Side-chain choices in a minibinder against a bacterial Ig-like domain-containing protein

A helical proline is the landmark of this site on a bacterial Ig-like domain-containing protein from Planctomycetia. A largely nonpolar helix face extends from it, and a glycine-containing loop and a strand lysine also belong to the site.

Target sequence: MNPSHKQPHRKRGRNLSRELLEDRQLLSAGEGSTFAIMSGTVATAKQVSSVQFEINPNDFTPARNGKILLGIDVAADPSTSVQPEIVSVKNAHGQVIGGLIHSAYTRQIIKAKKLTDPISSAVLISLPVPKAGQAPADYTVQVRAANNTTGDYLLGFYLPGDAAGTGTVTQADLQTIKSDLGVTASSSNYNFDADVLRDGMISPADLAFASMNLGASTKISPIISVYLNPADDPLNDRITNLKTVNFTGSVTPGATVTFTEINNNSPSATTTADASGNYSIMVPLVKGSNTFAVTTQDAFGQSISGQIAPVTYSANPPKVINTPAQLTSTTTPTATTASTSTSTS

Starting minibinder, 88 residues: SVESLSREGDTARARIVLENGDDGRTREAILDVDVKTGKVTKLTLADGSEFDKVEVFEVPYSDNEYAYVLLADYRGETYRATLTLTLP

Predicted complex (target, then binder):
């Protein structure tokens, strides 16, 4: 098989950290165990769709057995009705790596804090973490669609046992899962991140798999970036004469992004990121300072929130066309990380 | 699944069913655990044959109750079980 060092065809074995961290201006640890999301497509009814990922030693700390227990779950993209199922995970040599659990579960109910499609399949797989300085290990997830369905899907990569979403499986996470024993997906108290198996019930098996992963960690976290379109802030001072401004940025693929003004009763504005994680939204302003909380919600229960630097709407629009000084350089504003990151479920 | 559980001294012995993760076929096995700690001390096929490789994970979750993940390789195939035991 292909020797992994110095590969001229660097399109295989995606670096989860690099794909997630590009273009970020707002970084917050999520409130959940999902640390990465990738998209894929079942283009024809019987196609086996493939998504590549890598385990980079710079991104992961293994559990005591030198391995990391990795969770992979799948949902339809919100715009489609595909019924995706994970068929296998293969190593770089094309060999199937046997899953520890291969569950299919449909979560029928979107609870108040989640705006996600049901998880249709999940696998737990124990993978070696290469030693520091070694090449990343490359893998392929294979996805098929049930019932001759087609469309776009989302793969979630989660750290089994990371019930608090800190990126490390700790004894405190085990206590959280233990306190949730017996809770099902139909309950308002259901903690998706404590359902390690993604089977709709928090059981002693979830606790056992979390214990298997104790001490494992990832540096990868979901990101949200927010840019005020420079055309709407040409002086780069976050003061505009526009009643509506454009924000753009990146989040996980298929996530909703909601802008909520925190100092008044303005309606929130919501959009959905595309398959590449890009979004664009027009957000109305009220006179004076507008401070927004920006919140994401994805198919895997990941919710990130933050607050961006205020934007000021002045009702006395400057006559920029009548002023020669507006011919000066265009400056791109920088989004500011919001500090309110704690959420509990 | 646990088919039976008995105790001899400090050892609890369970007859259990392991499942092949690829095709769902089953094999019966004998699981020995230390009653005081819940730790697995032995896992064999019911006929006494040894597995080629065994990985076990055990965690207490209630008074004298333990949850287990058992992974065992036999002749190129991987068998697994998740189960709970209440130790006497």
């Amino acid at each position: 098989m292909n020797p992994s060092h110095k590969q001229p065809h660097r399109k295989r074995g995606r670096n989860l950290s690099r794909e997630l961290l590009e273009d970020r201006q707002l970084l917050s640890a999520g409130e959940g165990s999902t640390f990465a999301i990738m998209s894929g497509t079942v283009a024809t009814a019987k196609q086996v769709s493939s998504v590549q990922f890598e385990i980079n030693p710079n991104d992961f700390t293994p559990a005591r057995n030198g391995k990391i227990l990795l969770g992979i779950d799948v949902a339809a993209d919100p715009s489609t009705s595909v019924q995706p199922e994970i068929v296998s995970v293969k190593n770089a040599h094309g060999q199937v790596i046997g899953g520890l659990i291969h569950s299919a579960y449909t979560r029928q109910i979107i609870k108040a804090k989640k705006l996600t499609d049901p998880i249709s399949s999940a696998v737990l797989i124990s993978l070696p973490v290469p030693k520091a300085g070694q090449a990343p290990a490359d893998y392929t997830v294979q996805v098929r669609a049930a019932n001759n369905t087609t469309g776009d899907y989302l793969l979630g990569f989660y750290l089994p046992g990371d019930a608090a979403g800190t990126g490390t499986v700790t004894q405190a996470d085990l206590q959280t899962i233990k306190s949730d024993l017996g809770v099902t997906a139909s309950s308002s108290n259901y903690n998706f991140d404590a359902d390690v198996l993604r089977d709709g019930m928090i059981s002693p098996a979830d606790l056992a798999f979390a214990s298997m992963n104790l001490g494992a960690s990832t540096k990868i976290s979901p990101i949200i970036s927010v840019y005020l379109n420079p055309a709407d802030d040409p002086l780069n001072d976050r003061i505009t004469n526009l009643k509506t401004v454009n924000f753009t940025g990146s989040v996980t693929p298929g996530a909703t992004v909601t802008f909520t003004e925190i100092n008044n009763n303005s309606p929130s504005a919501t959009t959905t990121a595309d398959a590449s994680g890009n979004y664009s939204i027009m957000v109305p302003l009220v006179k004076g300072s507008n401070t927004f909380a920006v919140t994401t919600q994805d198919a895997f229960g990941q919710s990130i929130s933050g607050q961006i630097a205020p934007v000021t709407y002045s009702a006395n629009p400057p006559k920029v066309i009548n002023t020669p000084a507006q011919l000066t350089s265009t400056t791109t504003p920088t989004a500011t990380t919001a500090s309110t990151s704690t959420s509990t479920s | 699944s646990v088919e039976s559980l008995s105790r001899e001294g400090d050892t609890a012995r369970a007859r259990i069913v392991l499942e092949n993760g690829d095709d769902g076929r089953t094999r019966e096995a004998i699981l020995d655990v230390d009653v005081k700690t819940g730790k697995v001390t032995k896992l064999t096929l019911a006929d006494g044959s040894e597995f080629d490789k065994v990985e076990v994970f055990e965690v207490p979750y209630s008074d004298n109750e333990y949850a287990y993940v058992l992974l065992a390789d036999y002749r190129g195939e991987t068998y697994r079980a998740t189960l709970t035991l209440t130790l006497p």

All structures and binding effects described here are computed rather than measured.

At the start, binder Tyr61, Ala67 and Thr84 gather around that proline, target Pro204. Binder Phe57, Val59, Val69 and Thr82 cover the helix from target Leu207 to Met212. Binder Arg80 reaches the loop, lying against target Ile101 and hydrogen bonding to the backbone of target Leu100. Every mutation is in the binder and is judged against the baseline, the best design so far.

Trial 1. Glu55Asp shortens an acidic side chain on strand 5 that only grazes target Asn65 and Lys67. In this variant, predicted recognition of the target is about equal to that of the baseline, which stays. The aspartate brushes Asn65 alone, and so marginal a contact probably contributes little at either length.

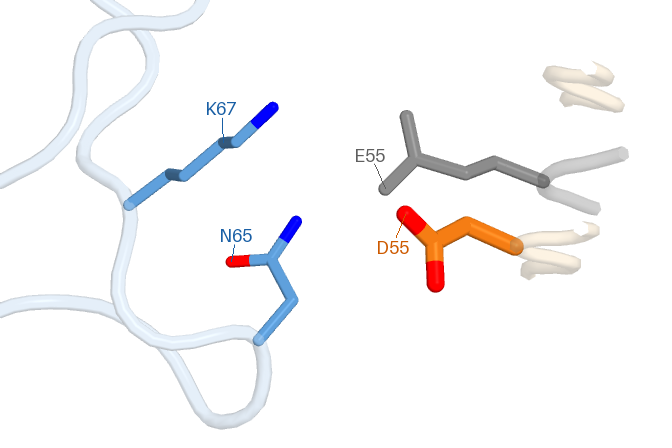
Glu55Asp near target Asn65 and Lys67, with the old side chain gray, the new one orange and target residues blue. In every panel, a dashed line is a polar contact in that particular model; the text follows the consensus of the predictions, so the two can differ.

Trial 2. Tyr61Gly removes a strand 5 ring that rests on target Leu181 and Pro204. Predicted affinity is severely compromised, and the mutation is dropped. No reliable bound arrangement emerges. Glycine likely uncovers this nonpolar patch and may also loosen the strand.

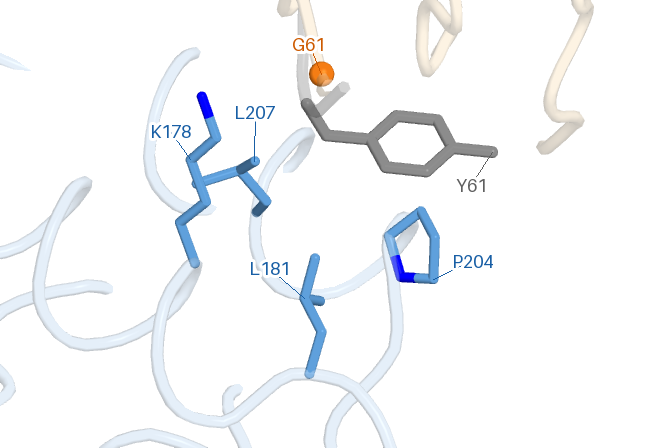
Tyr61Gly laid onto the earlier pose, with target Lys178, Leu181, Pro204 and Leu207.

Trial 3. Phe57Ser puts a small hydroxyl side chain on strand 5, replacing a ring that lies against target Met212. The bottom line is improved predicted binding, and this variant becomes the baseline. Serine keeps the Met212 contact and hydrogen bonds to the backbone of target Ala208, while binder Val69 and Leu71 now also reach Met212. Removing the ring plausibly lets the sheet settle closer to the helix.

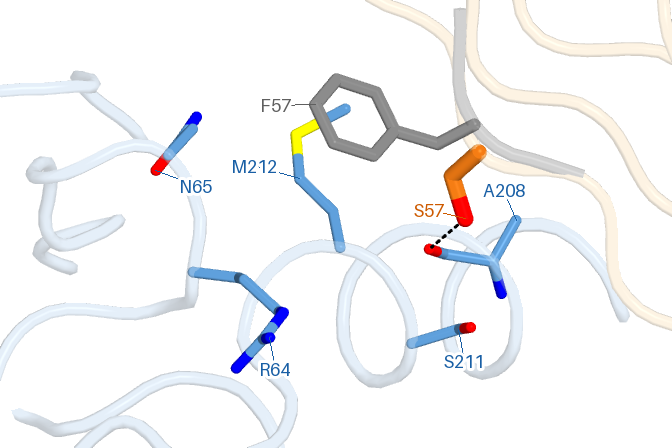
Phe57Ser with target Ala208, Ser211 and Met212.

Trial 4. Ala67Glu adds length and charge on strand 6, where a methyl group meets target Pro204. The modelled outcome for engagement is a large loss, so alanine stays. The variant cannot be placed confidently, perhaps because a carboxylate is costly to bury against a nonpolar helix face.

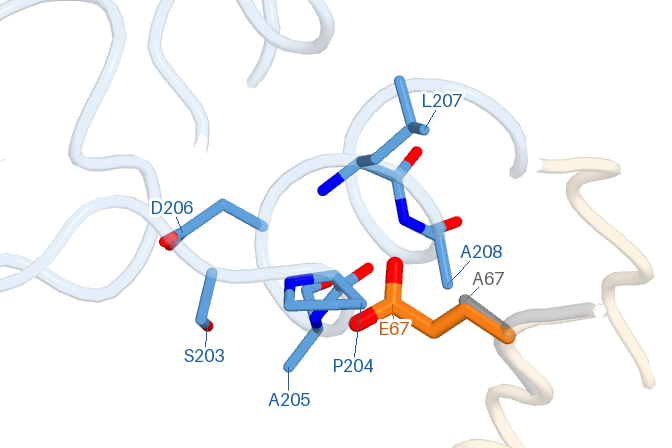
Ala67Glu laid onto the earlier pose, beside target Pro204, Ala205 and Ala208.

Trial 5. Gly21Val adds a branched side chain to a binder loop residue that skims target Leu100 and His102. Predicted recognition is far poorer than in the baseline, and glycine is retained. Valine sits against target Gly99, and the baseline's salt bridge between binder Glu55 and target Lys67 disappears. The added bulk may shift the whole binder.

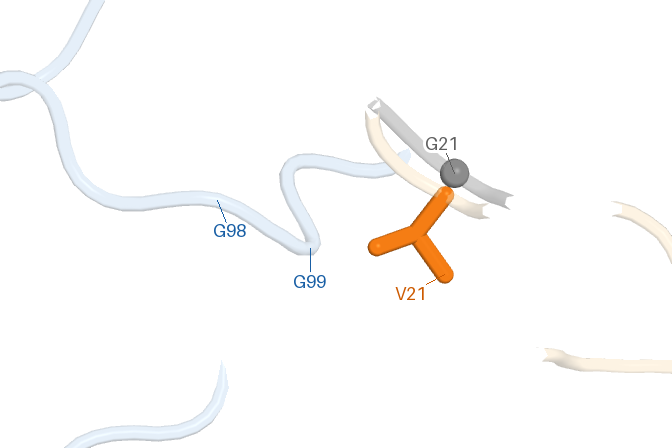
Gly21Val near target Gly98 and Gly99, with the old binder laid onto the new pose.

Trial 6. Glu55Asp is tried with Ser57 present, where the glutamate forms a salt bridge to target Lys67. Predicted affinity is improved, and the mutation is carried forward. Aspartate makes the same bridge, so contacts alone do not explain the gain. A shorter, less flexible acid may help only once the binder sits within pairing distance, which would fit the neutral result in trial 1.

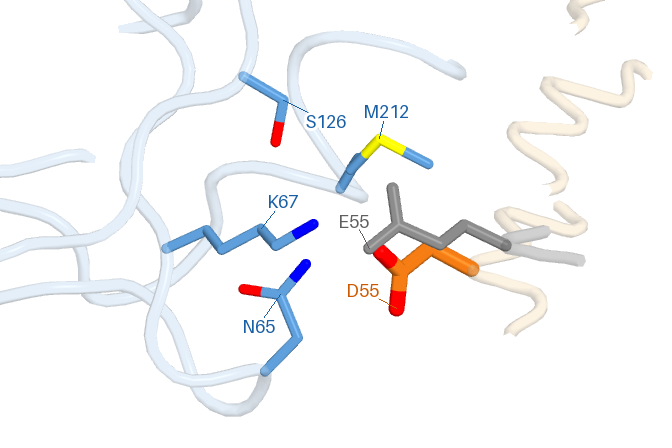
Glu55Asp with target Asn65, Lys67, Ser126 and Met212.

Trial 7. Tyr61Gly, now on the Glu55Asp/Phe57Ser baseline, again removes the ring covering target Leu181 and Pro204. The bottom line is much poorer predicted binding, and tyrosine stays. Once more there is no dependable complex, suggesting that gains elsewhere cannot replace a side chain here.

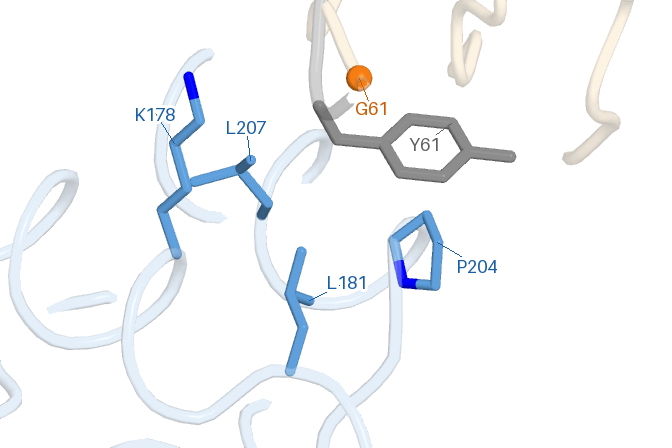
Tyr61Gly superimposed on the earlier pose, near target Leu181 and Pro204.

Trial 8. Gly21Arg introduces a long, positive side chain where the binder loop lightly touches target Gly99 and Leu100. The computed outcome for engagement is a heavy loss, and the baseline stands. The binder finds no convincing placement. Since valine and arginine both fare badly, the loop probably needs glycine's small size or backbone freedom.

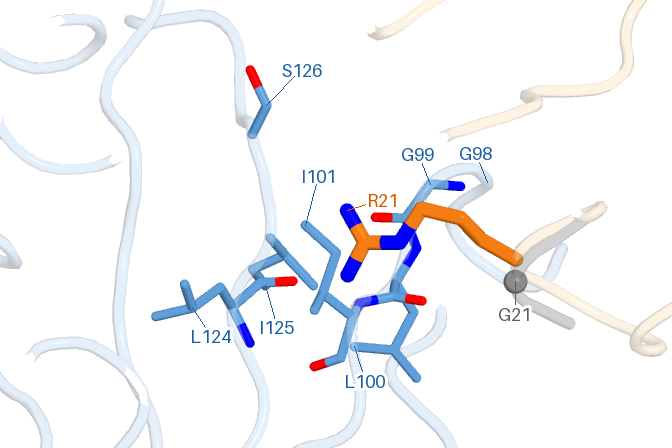
Gly21Arg laid onto the earlier pose, with target Gly98, Gly99, Leu100 and Ile101.

Trial 9. Asp55Tyr exchanges the acid paired with target Lys67 for a neutral aromatic ring. In this variant, recognition is predicted to be far poorer than in the baseline, so aspartate remains. No trustworthy bound structure results. Tyrosine cannot form the salt bridge, and its bulk may add to the penalty.

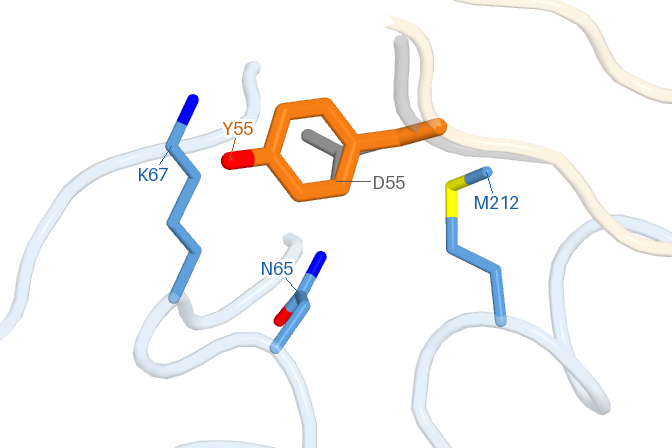
Asp55Tyr laid onto the earlier pose, with target Asn65, Lys67 and Met212.

Trial 10. Asp73Arg reverses the charge of a strand 6 residue with no persistent target contact. Expected affinity is badly compromised, and the mutation is set aside. Arginine finds no lasting partner either, while binder Thr78 loses touch with target Gly98. Direct contacts offer little explanation, though longer-range repulsion from target Lys67 is possible.

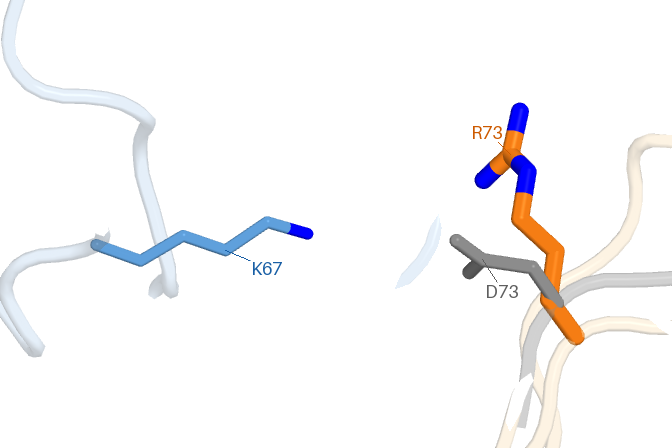
Asp73Arg with target Lys67.

Trial 11. Arg80Phe places an aromatic ring on strand 7, where the baseline's arginine leans on target Ile101. The bottom line is improved modelled binding, making this the new baseline. Phenylalanine keeps the Ile101 contact. Binder Asp22 now meets target Gly98, which binder Thr78 leaves, and hydrogen bonds to the backbone of target Gly99. An uncharged ring is probably a better partner for isoleucine.

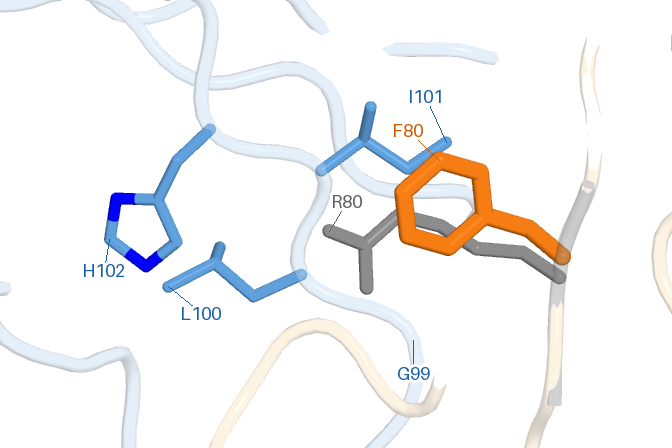
Arg80Phe with target Gly99, Leu100, Ile101 and His102.

Trial 12. Asp22Ser alters the binder loop residue that touches target Gly98 and bonds to the Gly99 backbone. The predicted outcome for engagement is essentially no change, and aspartate is kept. Serine merely brushes target Val96, Ile97 and Gly98. The hydrogen bond therefore seems dispensable, perhaps because water satisfies these groups equally well.

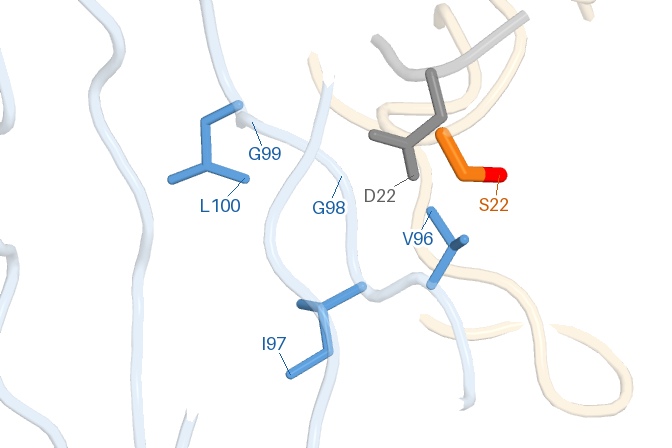
Asp22Ser beside target Val96, Ile97, Gly98 and Gly99.

Trial 13. Ala67Glu, now with Phe80 and Asp55 present, again replaces the methyl group against target Pro204. Predicted recognition is poorer than in the baseline, which is retained. This time glutamate lies along target Pro204, Ala205 and Ala208, but binder Thr84 leaves Pro204 and binder Asp22 leaves the target loop. Its extra contacts apparently do not repay the cost of accommodating a larger, charged group.

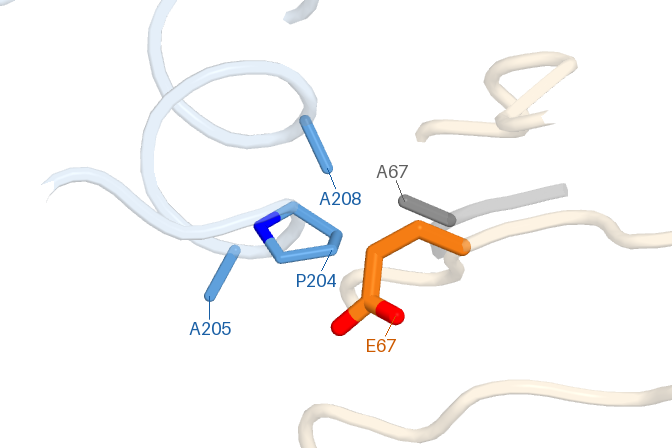
Ala67Glu with target Pro204, Ala205 and Ala208.

Trial 14. Leu71Ile moves the branch point of a strand 6 side chain that contacts target Met212. Predicted affinity is practically unaltered, and leucine stays. Isoleucine still meets Met212, so either shape seems adequate. Binder Asp22 loses its hold on the target loop, again suggesting that this contact matters little.

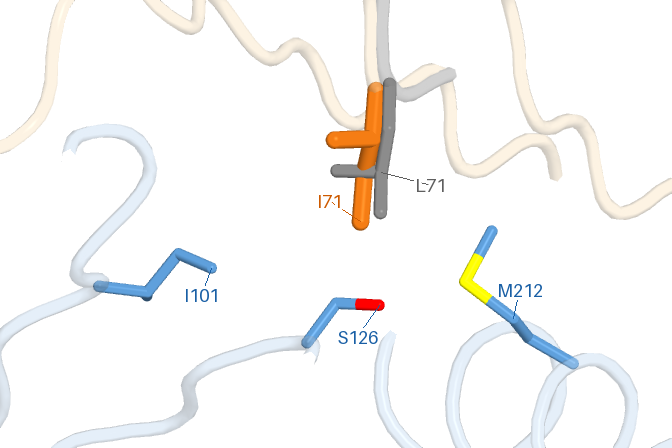
Leu71Ile with target Ile101, Ser126 and Met212.

Trial 15. Tyr61Leu substitutes an aliphatic side chain for the ring on target Leu181 and Pro204. The bottom line is that predicted binding is about the same, and the baseline holds. Leucine keeps only the Pro204 contact, which binder Thr84 loses. Set beside the glycine results, this suggests that nonpolar bulk on the proline matters more than aromaticity.

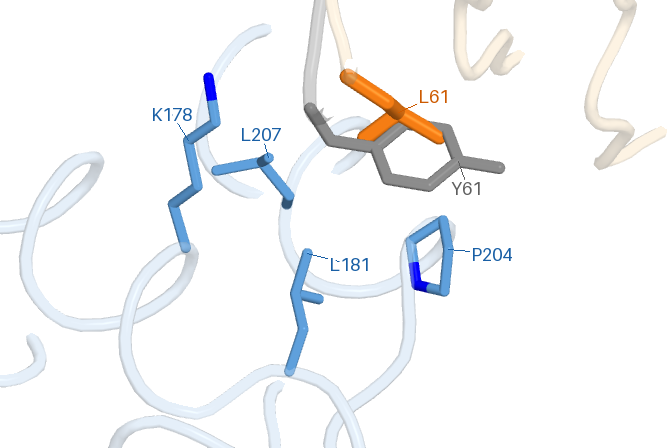
Tyr61Leu with target Lys178, Leu181, Pro204 and Leu207.

Trial 16. Thr84Trp greatly enlarges a strand 7 residue that abuts target Pro204. The modelled outcome for engagement is a large loss, so threonine remains. Tryptophan still touches the proline, but binder Thr78 parts from target Gly99 and binder Phe80 from target Ile101. The indole may wedge the strand away from the target loop.

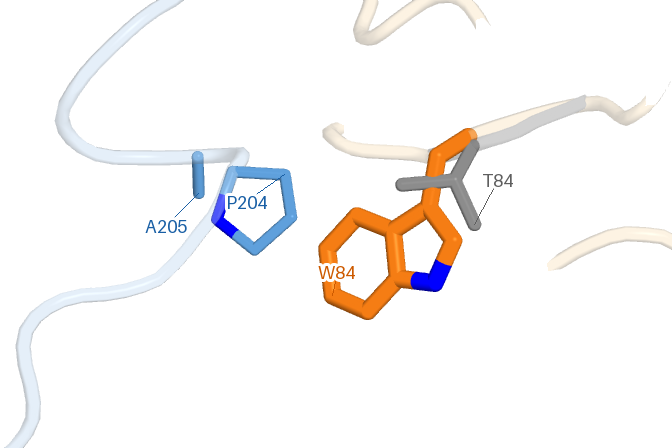
Thr84Trp with target Pro204 and Ala205.

The best design overall is Glu55Asp/Phe57Ser/Arg80Phe, which has a confidently modelled interface and is predicted to bind far better than the start.

Final sequence: SVESLSREGDTARARIVLENGDDGRTREAILDVDVKTGKVTKLTLADGSEFDKVDVSEVPYSDNEYAYVLLADYRGETYFATLTLTLP

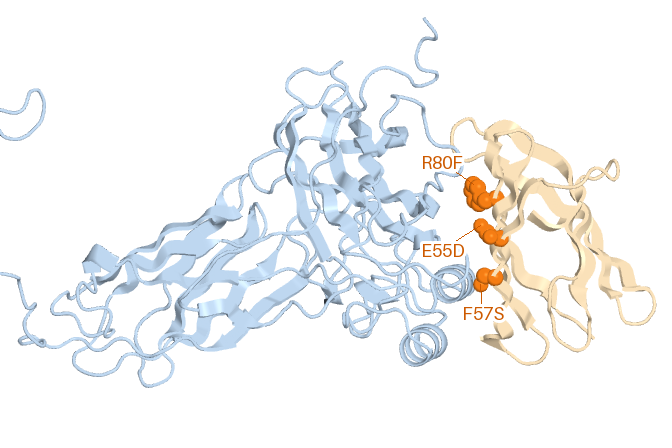
The whole final complex, with the target pale blue, the binder pale orange and side chains that differ from the start as orange spheres.

The predictions favor a binder sheet that fits closely over the target helix. Around target Pro204, they call for a substantial hydrophobic side chain at binder position 61, either tyrosine or leucine, alongside small residues such as Ala67 and Thr84. Farther along, they prefer serine at binder position 57, which in the final design hydrogen bonds to the backbone of target Ala208 and Met212. Binder Val59, Val69 and leucine or isoleucine at 71 supply nonpolar cover nearby. Beyond the helix, they favor aspartate at binder position 55, in the company of Ser57, to pair with target Lys67, and phenylalanine at 80 against target Ile101. Binder position 22 accepts aspartate or serine.

In the binder, the predictions argue against stripping the side chain from position 61, putting glutamate at 67 or tryptophan at 84, adding bulk at Gly21, trading Asp55 for an aromatic ring, or reversing the charge of Asp73.